# Tuning a nanobody against a sigma factor

Our target was a sigma-70 family RNA polymerase sigma factor from Bacillaceae.

Target sequence: MTNVRETILEWFYLYSNDVYNFLVYYTCTTDVEDLVQEVFIKAGRGLHSYKNQSSPKTWLFTIARNTAIDKARKKETKISKNSTTFDERFWEQQT

Starting nanobody, numbered sequentially along its chain: QVQLQESGGGLVQAGGSLRLSCAASGSISGIFEEGWYRQAPGKEREFVAAIIMGEYTLYADSVKGRFTISRDNAKNTVYLQMNSLKPEDTAVYYCAVRLSYRTTRMYWGQGTQVTVSS

This is the structural model for those sequences.
């Protein structure tokens, strides 16, 4: 990857709605647009660590899950009862 | 609703510098895009610079290397530092904000005149 900004803005175009829908499901709230943006900020900051071992979508969902968990610890955000059975492959298949 | 208040415009000689400010107020729960556009007499409004998601800066080619966009999170204010100004930079500069990537609604400031004399 030759340009972090270019890569992340492209992934935002391609995947931001998928990340949004995942976060709505995971957090049980539709007030997640700030979380979506935080996911892509974190992805940009961590892009050097991404070794193409998973799809970009799967990697973004992992970041999204971790971001939601961190938010819940700070603000006691309610987490979906499905959060204890997270499976990246299940969410990768969602469109 | 969002209100945008611009300041810092004025008259400057070619080669000079100006710093524009845009203070945002109102009901703001998040910002997707914040930036600057300009409109010269007889021309269409054109993109100058933006910050996307508070992180990713974009610039028009005509201003790259001369203009710098930045923000102060504590003041909820966006700045445009304009260096090495040229007469062709003369325009009304508008602050613009888009609150959500899921809508096309843009909020605009009133505009501030920048005039660069030769």
């Amino acid at each position: 990857m030759t340009n972090v900004r270019e890569t992340i803005l492209e992934w935002f175009y391609l995947y931001s709605n998928d990340v949004y829908n995942f976060l709505v499901y995971y957090t049980c709230t539709t007030d997640v647009e700030d979380l979506v943006q935080e996911v892509f900020i974190k992805a940009g900051r961590g892009l050097h660590s991404y070794k193409n071992q998973s799809s970009p979508k799967t990697w973004l969902f992992t970041i999204a899950r971790n971001t939601a968990i961190d938010k819940a610890r700070k603000k006691e955000t309610k987490i979906s009862k499905n959060s204890t059975t997270f499976d990246e492959r299940f969410w990768e298949q969602q469109t | 609703q969002v209100q945008l208040q611009e300041s810092g415009g004025g008259l400057v000689q070619a080669g000079g510098s100006l710093r524009l400010s845009c203070a945002a107020s109102g009901s703001i729960s998040g910002i997707f895009e914040e930036g600057w556009y300009r409109q010269a007499p007889g021309k269409e409004r054109e993109f100058v610079a933006a910050i996307i998601m508070g992180e990713y800066t974009l610039y028009a080619d005509s201003v790259k290397g001369r203009f710098t966009i930045s923000r102060d999170n504590a003041k909820n204010t966006v700045y445009l530092q304009m260096n090495s100004l040229k007469p062709e930079d003369t325009a009304v500069y508008y602050c613009a904000v888009r609150l959500s990537y899921r809508t096309t609604r843009m909020y605009w400031g009133q505009g501030t005149q920048v005039t660069v004399s030769s």

Every structure and every effect on binding here was a computational prediction, and none was measured.

## Isoleucine 28 to threonine

Consider first isoleucine 28 to threonine, in the binder's CDR1, where Ile28 had no lasting contact with the target. Predicted affinity was neither appreciably raised nor lowered, so the starting design remained the running best. Thr28 found no partner either, which probably explains the indifference.

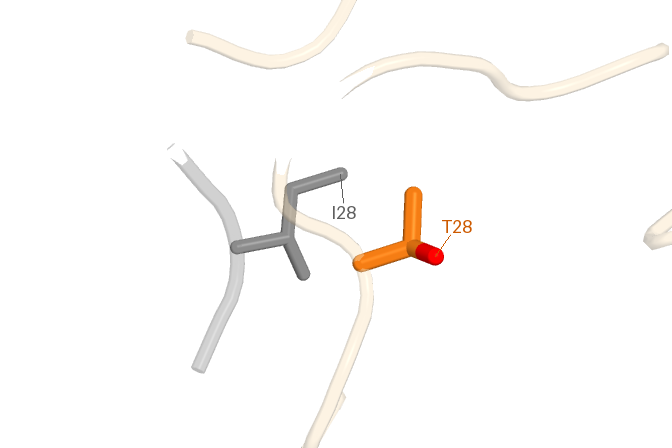
Isoleucine 28 to threonine, with the old side chain gray and the new one orange; target residues, blue in the close-ups, were too distant to draw here. Each close-up shows one of several predicted models, with close polar atoms joined by dashes; only those that persist from model to model count as bonds in the text.

## Isoleucine 52 to leucine and tyrosine 56 to arginine

Now to CDR2. Ile52 rested on the target's Leu9, while Tyr56 lay against the target's Arg5, Ile8 and Leu9 and hydrogen-bonded to its Phe40 backbone. With leucine and arginine in their places, the binder's predicted hold was far weaker. No reliable pose emerged. A charge beside those hydrophobic residues was a plausible culprit, though this variant could not separate the two changes.

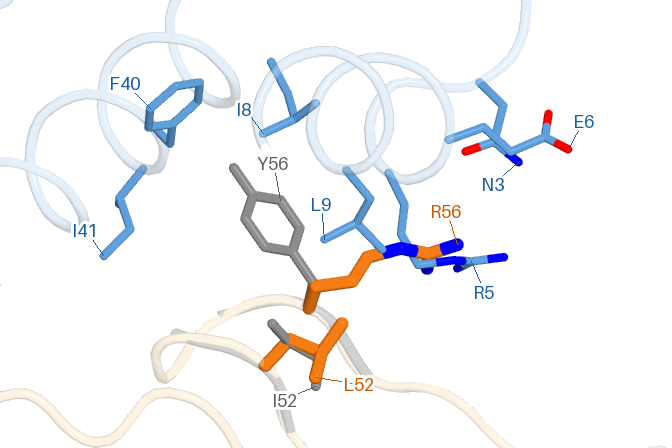
Tyrosine 56 to arginine and isoleucine 52 to leucine, laid onto the earlier pose beside target Arg5, Ile8, Leu9 and Phe40.

## Tyrosine 56 to aspartate and arginine 102 to glutamate

This variant put acids in place of that same Tyr56 and of Arg102, a CDR3 residue lying against the target's Tyr20 and Glu33. Computed affinity decreased sharply relative to the running best, and the binder could not be placed with confidence. Aspartate may have been costly to bury, and glutamate may have repelled the target's Glu33.

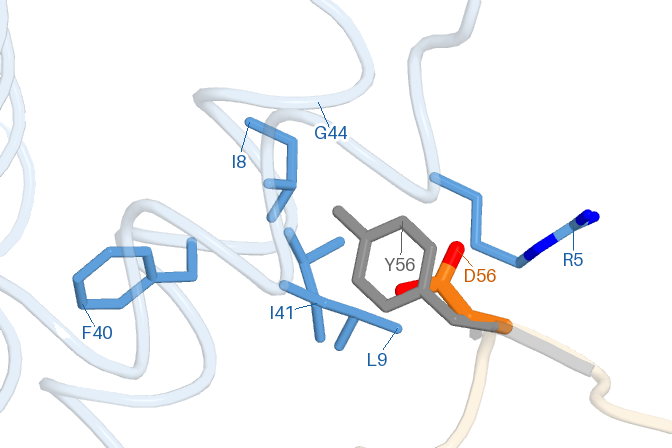
Tyrosine 56 to aspartate, laid onto the earlier pose beside target Arg5, Ile8, Leu9 and Phe40.

## Isoleucine 31 to serine and tyrosine 56 to valine

Here serine replaced the binder's Ile31, which made a backbone hydrogen bond to the target's Gln37, and valine replaced Tyr56 beside the target's Ile8 and Leu9. The predicted effect was strongly unfavorable for binding. Without a trustworthy pose, we can only infer that valine was too short to supply tyrosine's contacts, and serine may have contributed too.

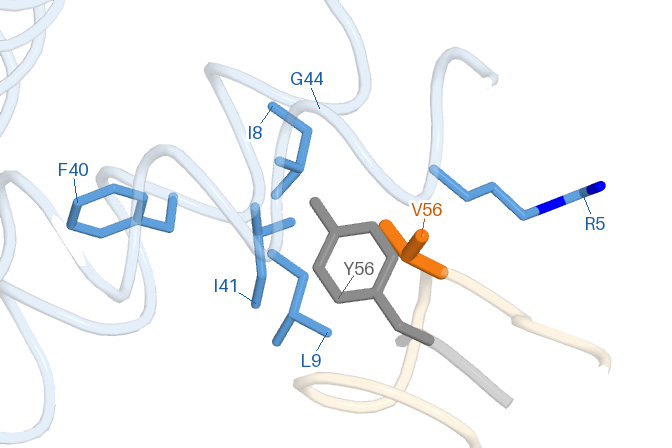
Tyrosine 56 to valine, with target Arg5, Ile8, Leu9 and Phe40.

## Leucine 58 to lysine

Leu58, in CDR2, touched the target's Leu9. The lysine variant was expected to bind more tightly than the running best, and it was carried forward. Yet Lys58 made no persistent contact with the target, so the contacts did not explain the gain.

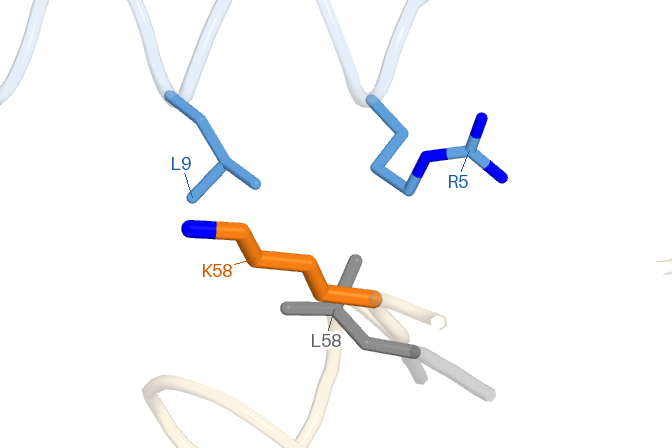
Leucine 58 to lysine, with target Arg5 and Leu9.

## Phenylalanine 32 to valine

Back in CDR1, Phe32 leaned on another aromatic residue, the target's Phe12. Once valine took its place, the binder was predicted to bind much more loosely, and its position became uncertain. Since this change came alone, we can assign the loss to it. A short, branched side chain probably could not reach the surface that the ring had covered.

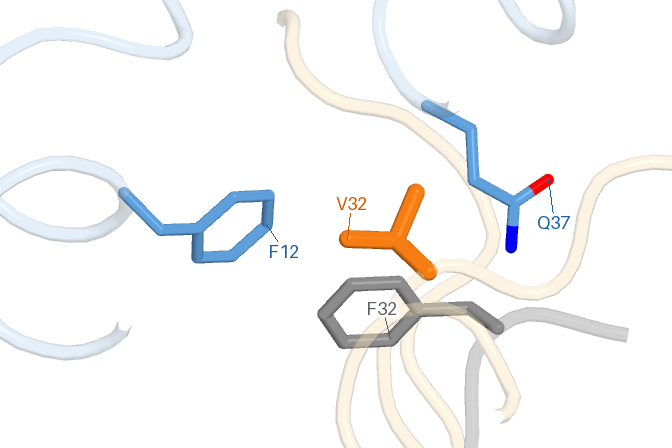
Phenylalanine 32 to valine, with target Phe12 and Gln37.

## Serine 100 to asparagine and tyrosine 101 to threonine

Consider two neighbors in CDR3. Ser100 hydrogen-bonded to the target's Glu33, and Tyr101 nestled against the target's Phe12, Glu33 and Val36. With asparagine and threonine there, predicted affinity was greatly lowered. There was no dependable pose to inspect, but losing the broad ring at 101 seemed the likelier cause, since asparagine can still form hydrogen bonds.

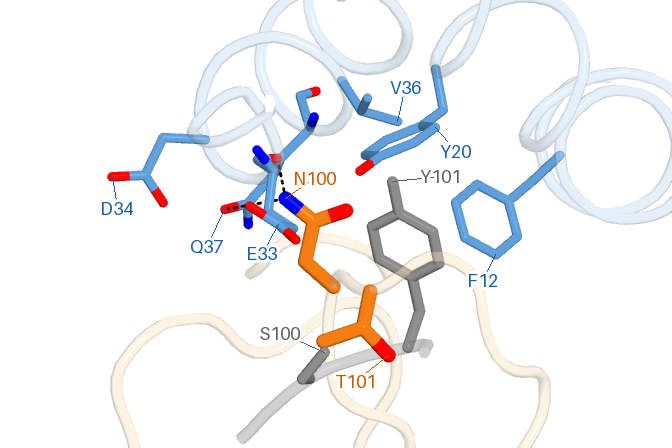
Tyrosine 101 to threonine and serine 100 to asparagine, with target Phe12, Glu33, Asp34 and Val36.

## Tyrosine 56 to tryptophan

Recall that the binder's Tyr56 touched the target's Arg5, Ile8 and Leu9 and bonded to its Phe40 backbone. In the tryptophan variant, the modelled hold on the target was weaker. Trp56 kept the target's Arg5 and Ile8 and reached its Ile41, but lost Leu9 and the hydrogen bond. The larger ring apparently fitted this spot less well.

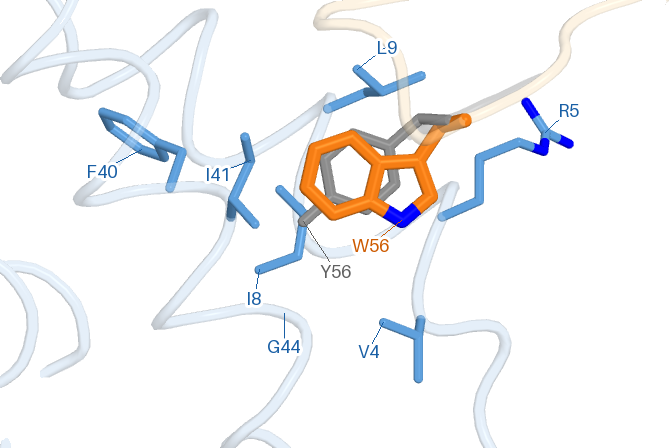
Tyrosine 56 to tryptophan, with target Arg5, Ile8, Leu9, Phe40 and Ile41.

## Serine 100 to aspartate and tyrosine 101 to alanine

Aspartate now replaced Ser100, the partner of the target's Glu33, and alanine replaced Tyr101, whose ring met the target's Phe12, Glu33 and Val36. Computed affinity fell far below that of the running best, with no convincing placement for the binder. Alanine removed the ring, and aspartate presumably set one acid beside another. Either could have hurt.

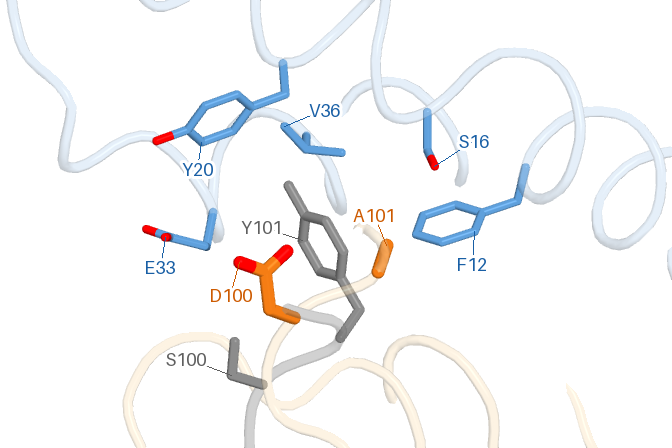
Tyrosine 101 to alanine and serine 100 to aspartate, with target Phe12, Tyr20, Glu33 and Val36.

## Isoleucine 52 to leucine and serine 100 to arginine

The binder's Ile52, against the target's Leu9, became leucine, and Ser100, bonded to the target's Glu33, became arginine. The predicted effect was roughly neutral, and neither change was kept.

Leu52 still met the target's Leu9. Arg100 lay along the target's Glu33 and formed a salt bridge with its Asp34, while the binder's Phe32 picked up target Gln37. Notice that new contacts need not bring a net gain. The tolerance of Leu52 also pointed to Arg56 as the earlier problem.

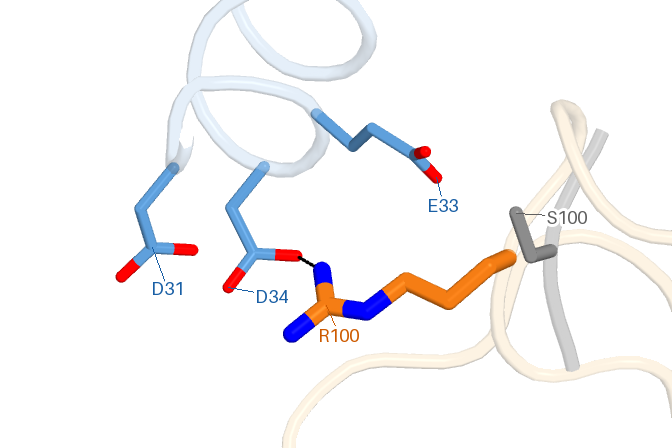
Serine 100 to arginine, with target Asp31, Glu33 and Asp34.

## Threonine 57 to proline and lysine 58 to arginine

In the running best, Thr57 had a backbone hydrogen bond to the target's Arg5, and Lys58 had no regular partner. The variant with proline and arginine was expected to bind about as well, so the running best stood. Pro57 preserved the bond, Arg58 touched target Leu9, and the binder's Phe32 gained target Gln37. A bond made through the backbone could plausibly survive a new side chain.

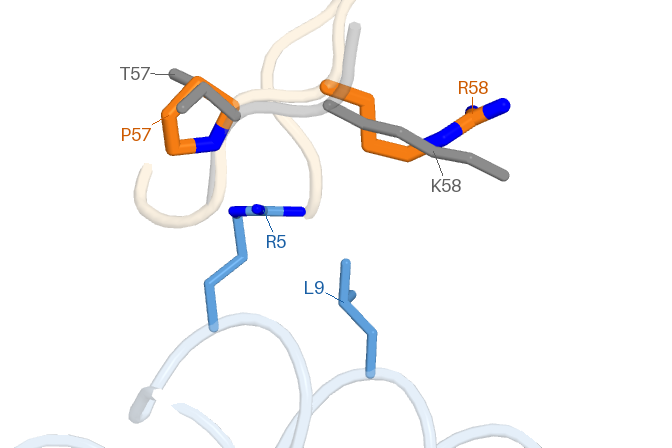
Threonine 57 to proline and lysine 58 to arginine, with target Arg5 and Leu9.

## Tyrosine 101 to arginine

This time the binder's Tyr101, seated on the target's Phe12, Glu33 and Val36, changed alone. With arginine installed, the binder was predicted to bind far more loosely, and no credible pose was found. You might have expected arginine to pair with the target's Glu33, but the site seemed to need an aromatic surface more than a complementary charge.

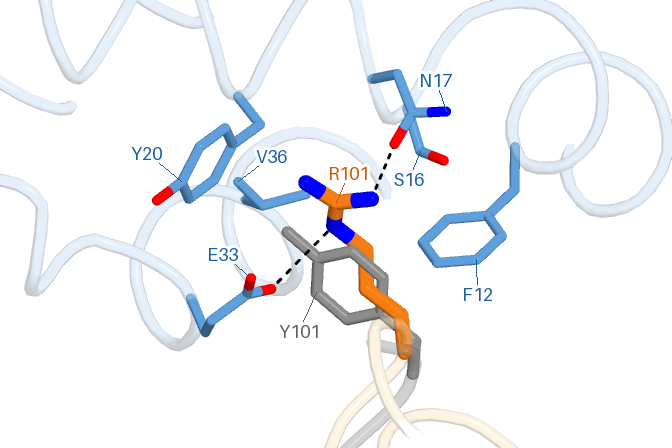
Tyrosine 101 to arginine, with target Phe12, Tyr20, Glu33 and Val36.

## Glycine 54 to glutamine and tyrosine 101 to phenylalanine

Consider giving the binder's Gly54, which had no stable contact, a glutamine side chain, while removing the hydroxyl from that same Tyr101. Predicted affinity was raised, and both changes joined Lys58 in the running best.

Gln54 stayed free, and Phe101 kept the target's Phe12, Glu33 and Val36. Elsewhere, the binder's Tyr56 gained target Ile41, and its Arg102 hydrogen-bonded to target Asn17. A less polar ring may have suited this partly hydrophobic site, although neither change was tested alone.

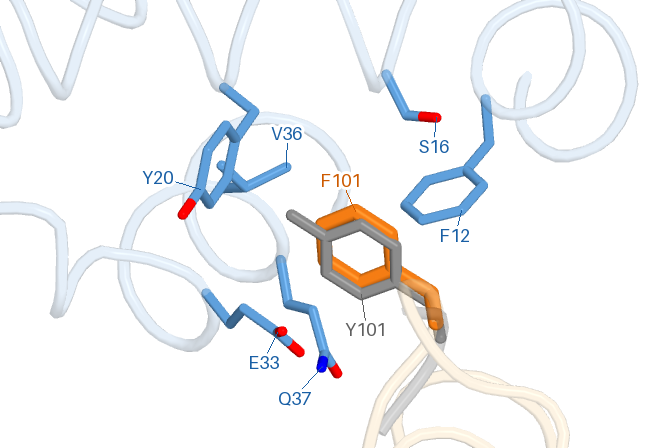
Tyrosine 101 to phenylalanine, with target Phe12, Glu33, Val36 and Gln37.

## Tyrosine 56 to arginine and serine 100 to tyrosine

By now the binder's Tyr56 touched the target's Arg5, Ile8, Leu9 and Ile41 and bonded to its Phe40 backbone, while Ser100 still bonded to target Glu33. In the variant with arginine and tyrosine, the predicted hold was much weaker, and the pose was unresolved. Arginine at 56 had again accompanied a large loss, suggesting a poor match for that hydrophobic patch, though tyrosine's bulk at 100 could also have mattered.

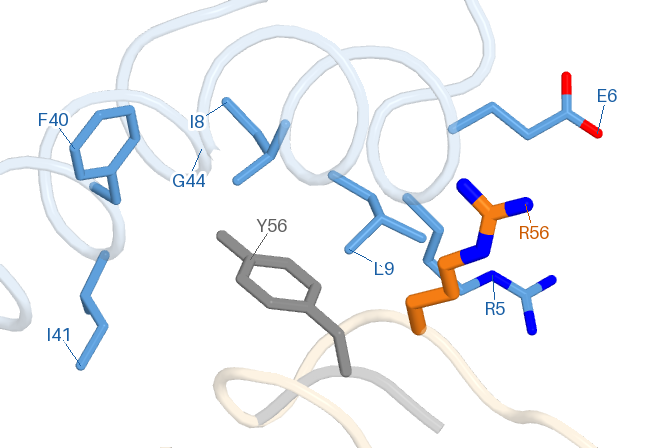
Tyrosine 56 to arginine, with target Arg5, Ile8, Leu9 and Ile41.

## Glycine 30 to serine and phenylalanine 101 to leucine

The binder's Gly30 only grazed the target's Asp34, whereas Phe101 sat against the target's Phe12, Glu33 and Val36. With serine and leucine substituted, computed affinity decreased steeply, and no pose could be trusted. Leucine is hydrophobic, so perhaps position 101 needed a flat ring as well. Serine might also have disturbed a loop shape that depended on glycine.

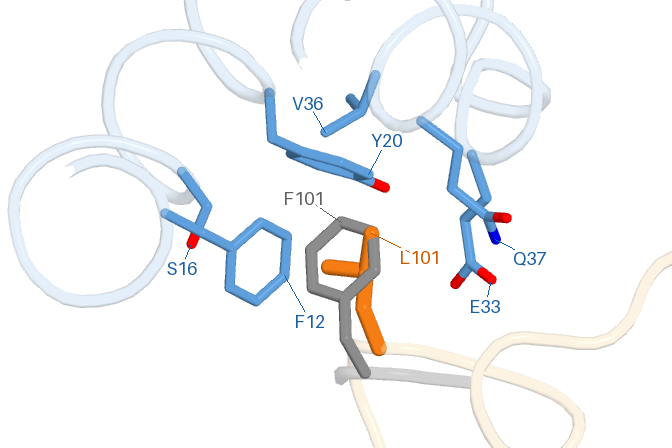
Phenylalanine 101 to leucine, with target Phe12, Glu33, Val36 and Gln37.

## Tyrosine 56 to isoleucine and threonine 57 to proline

Isoleucine replaced the binder's Tyr56, which met the target's Arg5, Ile8, Leu9, Ile41 and Phe40 backbone. Proline replaced Thr57, which by then only brushed target Arg5. The predicted effect was strongly favorable for binding, and this became the running best.

The pose shifted. Ile56 met the target's Arg5, Ile41 and Trp91, and Pro57 settled against the target's Phe86, Glu88 and Trp91. The binder's Ile51, Met53 and Glu55 gained packing against target Phe86, Ile41 and Trp91, respectively. Remember that proline had brought no gain alongside Tyr56 and Arg58, and that a variant with valine at 56 had fared badly. The two changes may therefore have cooperated, with the smaller residue at 56 letting proline reach the aromatic rings near the end of the target chain.

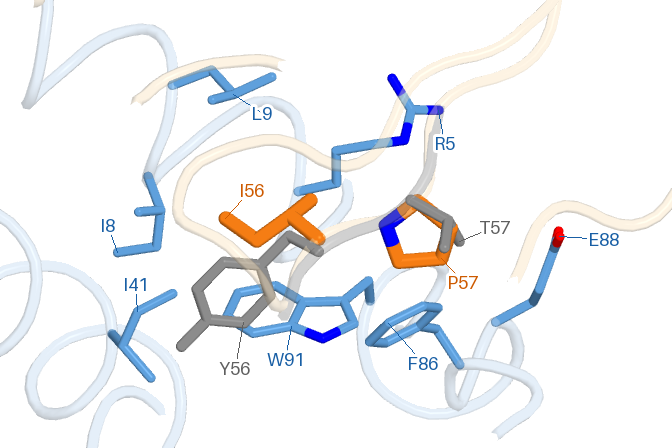
Tyrosine 56 to isoleucine and threonine 57 to proline, with the old binder laid onto the new pose beside target Arg5, Ile41, Phe86, Glu88 and Trp91.

## Proline 57 to alanine and phenylalanine 101 to tyrosine

The binder's Pro57, against the target's Phe86, Glu88 and Trp91, became alanine. Phe101, touching the target's Phe12, Glu33, Val36 and Gln37 with a backbone hydrogen bond to Glu33, returned to tyrosine. This variant was expected to bind less tightly than the running best.

Ala57 merely skimmed target Arg5. Tyr101 lost target Gln37 and the backbone bond, although the binder's Arg102 gained a salt bridge to target Glu33. Losing proline's packing probably mattered, but the restored hydroxyl may have shared the blame.

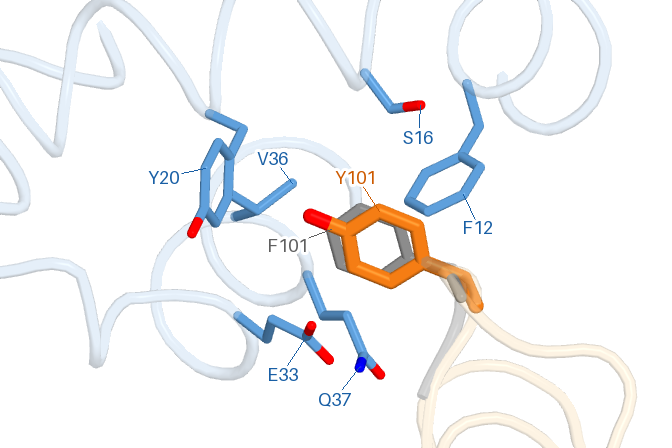
Phenylalanine 101 to tyrosine, with target Phe12, Glu33, Val36 and Gln37.

## Glutamate 55 to lysine and tyrosine 59 to arginine

In CDR2, Glu55 lay against the target's Ile41 and Trp91 and formed a salt bridge with its Arg45. Tyr59 both touched and hydrogen-bonded to target Glu88. Once lysine and arginine were in place, the binder was predicted to bind more loosely.

The pose moved. Lys55 kept target Ile41 and paired with target Asp87, but Arg59 had no steady partner. The binder's Ile56 gained target Leu9, while its Ile51 and Arg71 lost target Phe86 and its Pro57 lost target Glu88. The new salt bridge apparently could not repay those losses.

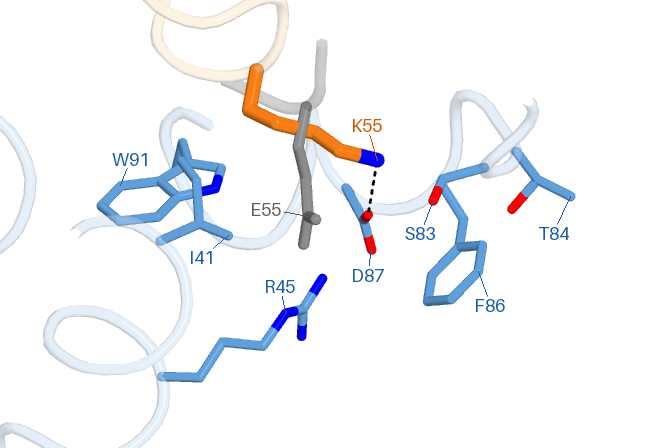
Glutamate 55 to lysine, with target Ile41, Arg45, Asp87 and Trp91.

## Serine 29 to arginine and isoleucine 31 to leucine

Consider CDR1 again, where Ser29 and Ile31 made only glancing contact with the target's Asp34 and Gln37, respectively. With arginine and leucine there, predicted affinity was essentially unmoved, and the running best stood. Arg29 found no lasting partner, and Leu31 made a backbone hydrogen bond to target Gln37. Neither side chain seemed to contribute much.

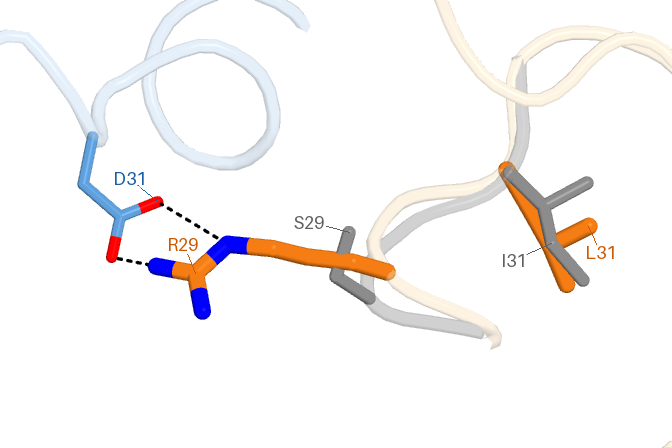
Isoleucine 31 to leucine and serine 29 to arginine, with target Asp31.

## The best design and what this target favored

The overall best carried glycine 54 to glutamine, tyrosine 56 to isoleucine, threonine 57 to proline, leucine 58 to lysine and tyrosine 101 to phenylalanine. It was predicted to bind far better than the starting nanobody, with a confidently modelled interface.

Final sequence: QVQLQESGGGLVQAGGSLRLSCAASGSISGIFEEGWYRQAPGKEREFVAAIIMQEIPKYADSVKGRFTISRDNAKNTVYLQMNSLKPEDTAVYYCAVRLSFRTTRMYWGQGTQVTVSS

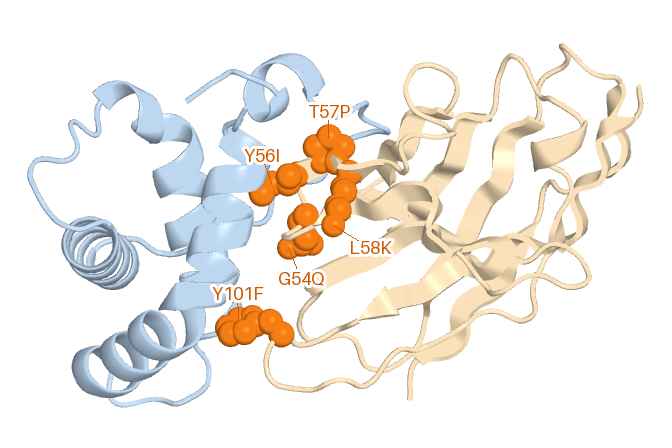
The whole final complex, with the target pale blue, the binder pale orange and the side chains that differ from the start as orange spheres.

So what did the predictions favor? First, they favored aromatic rings at binder positions 32 and 101, both against the target's Phe12, with phenylalanine at each in the best design. Around them, the binder's Met53 covered target Phe12, Gln37, Phe40 and Ile41, its Ser100 bonded to target Glu33, and its Arg102 engaged target Asn17, Tyr20 and Glu33.

Second, they favored a CDR2 that reached the target's Phe86, Glu88 and Trp91. That meant compact, nonpolar Ile56 and Pro57 together, flanked by Glu55 paired with target Arg45 and Tyr59 bonded to target Glu88. The binder's Ile51 and framework Arg71 also met target Phe86. Lysine was preferred to leucine at binder position 58 for no evident structural reason, while positions 28, 29, 31, 52 and 100 each tolerated some change.

The predictions argued against small or charged replacements for the ring at binder position 101, and against valine at 32. They also disfavored tryptophan at 56 and, in paired changes, a charge or valine at 56, leucine at 101, an acid at 102, or positive charges at 55 and 59. Above all, they favored well-fitted hydrophobic packing, since none of the variants that gained a salt bridge improved on the running best.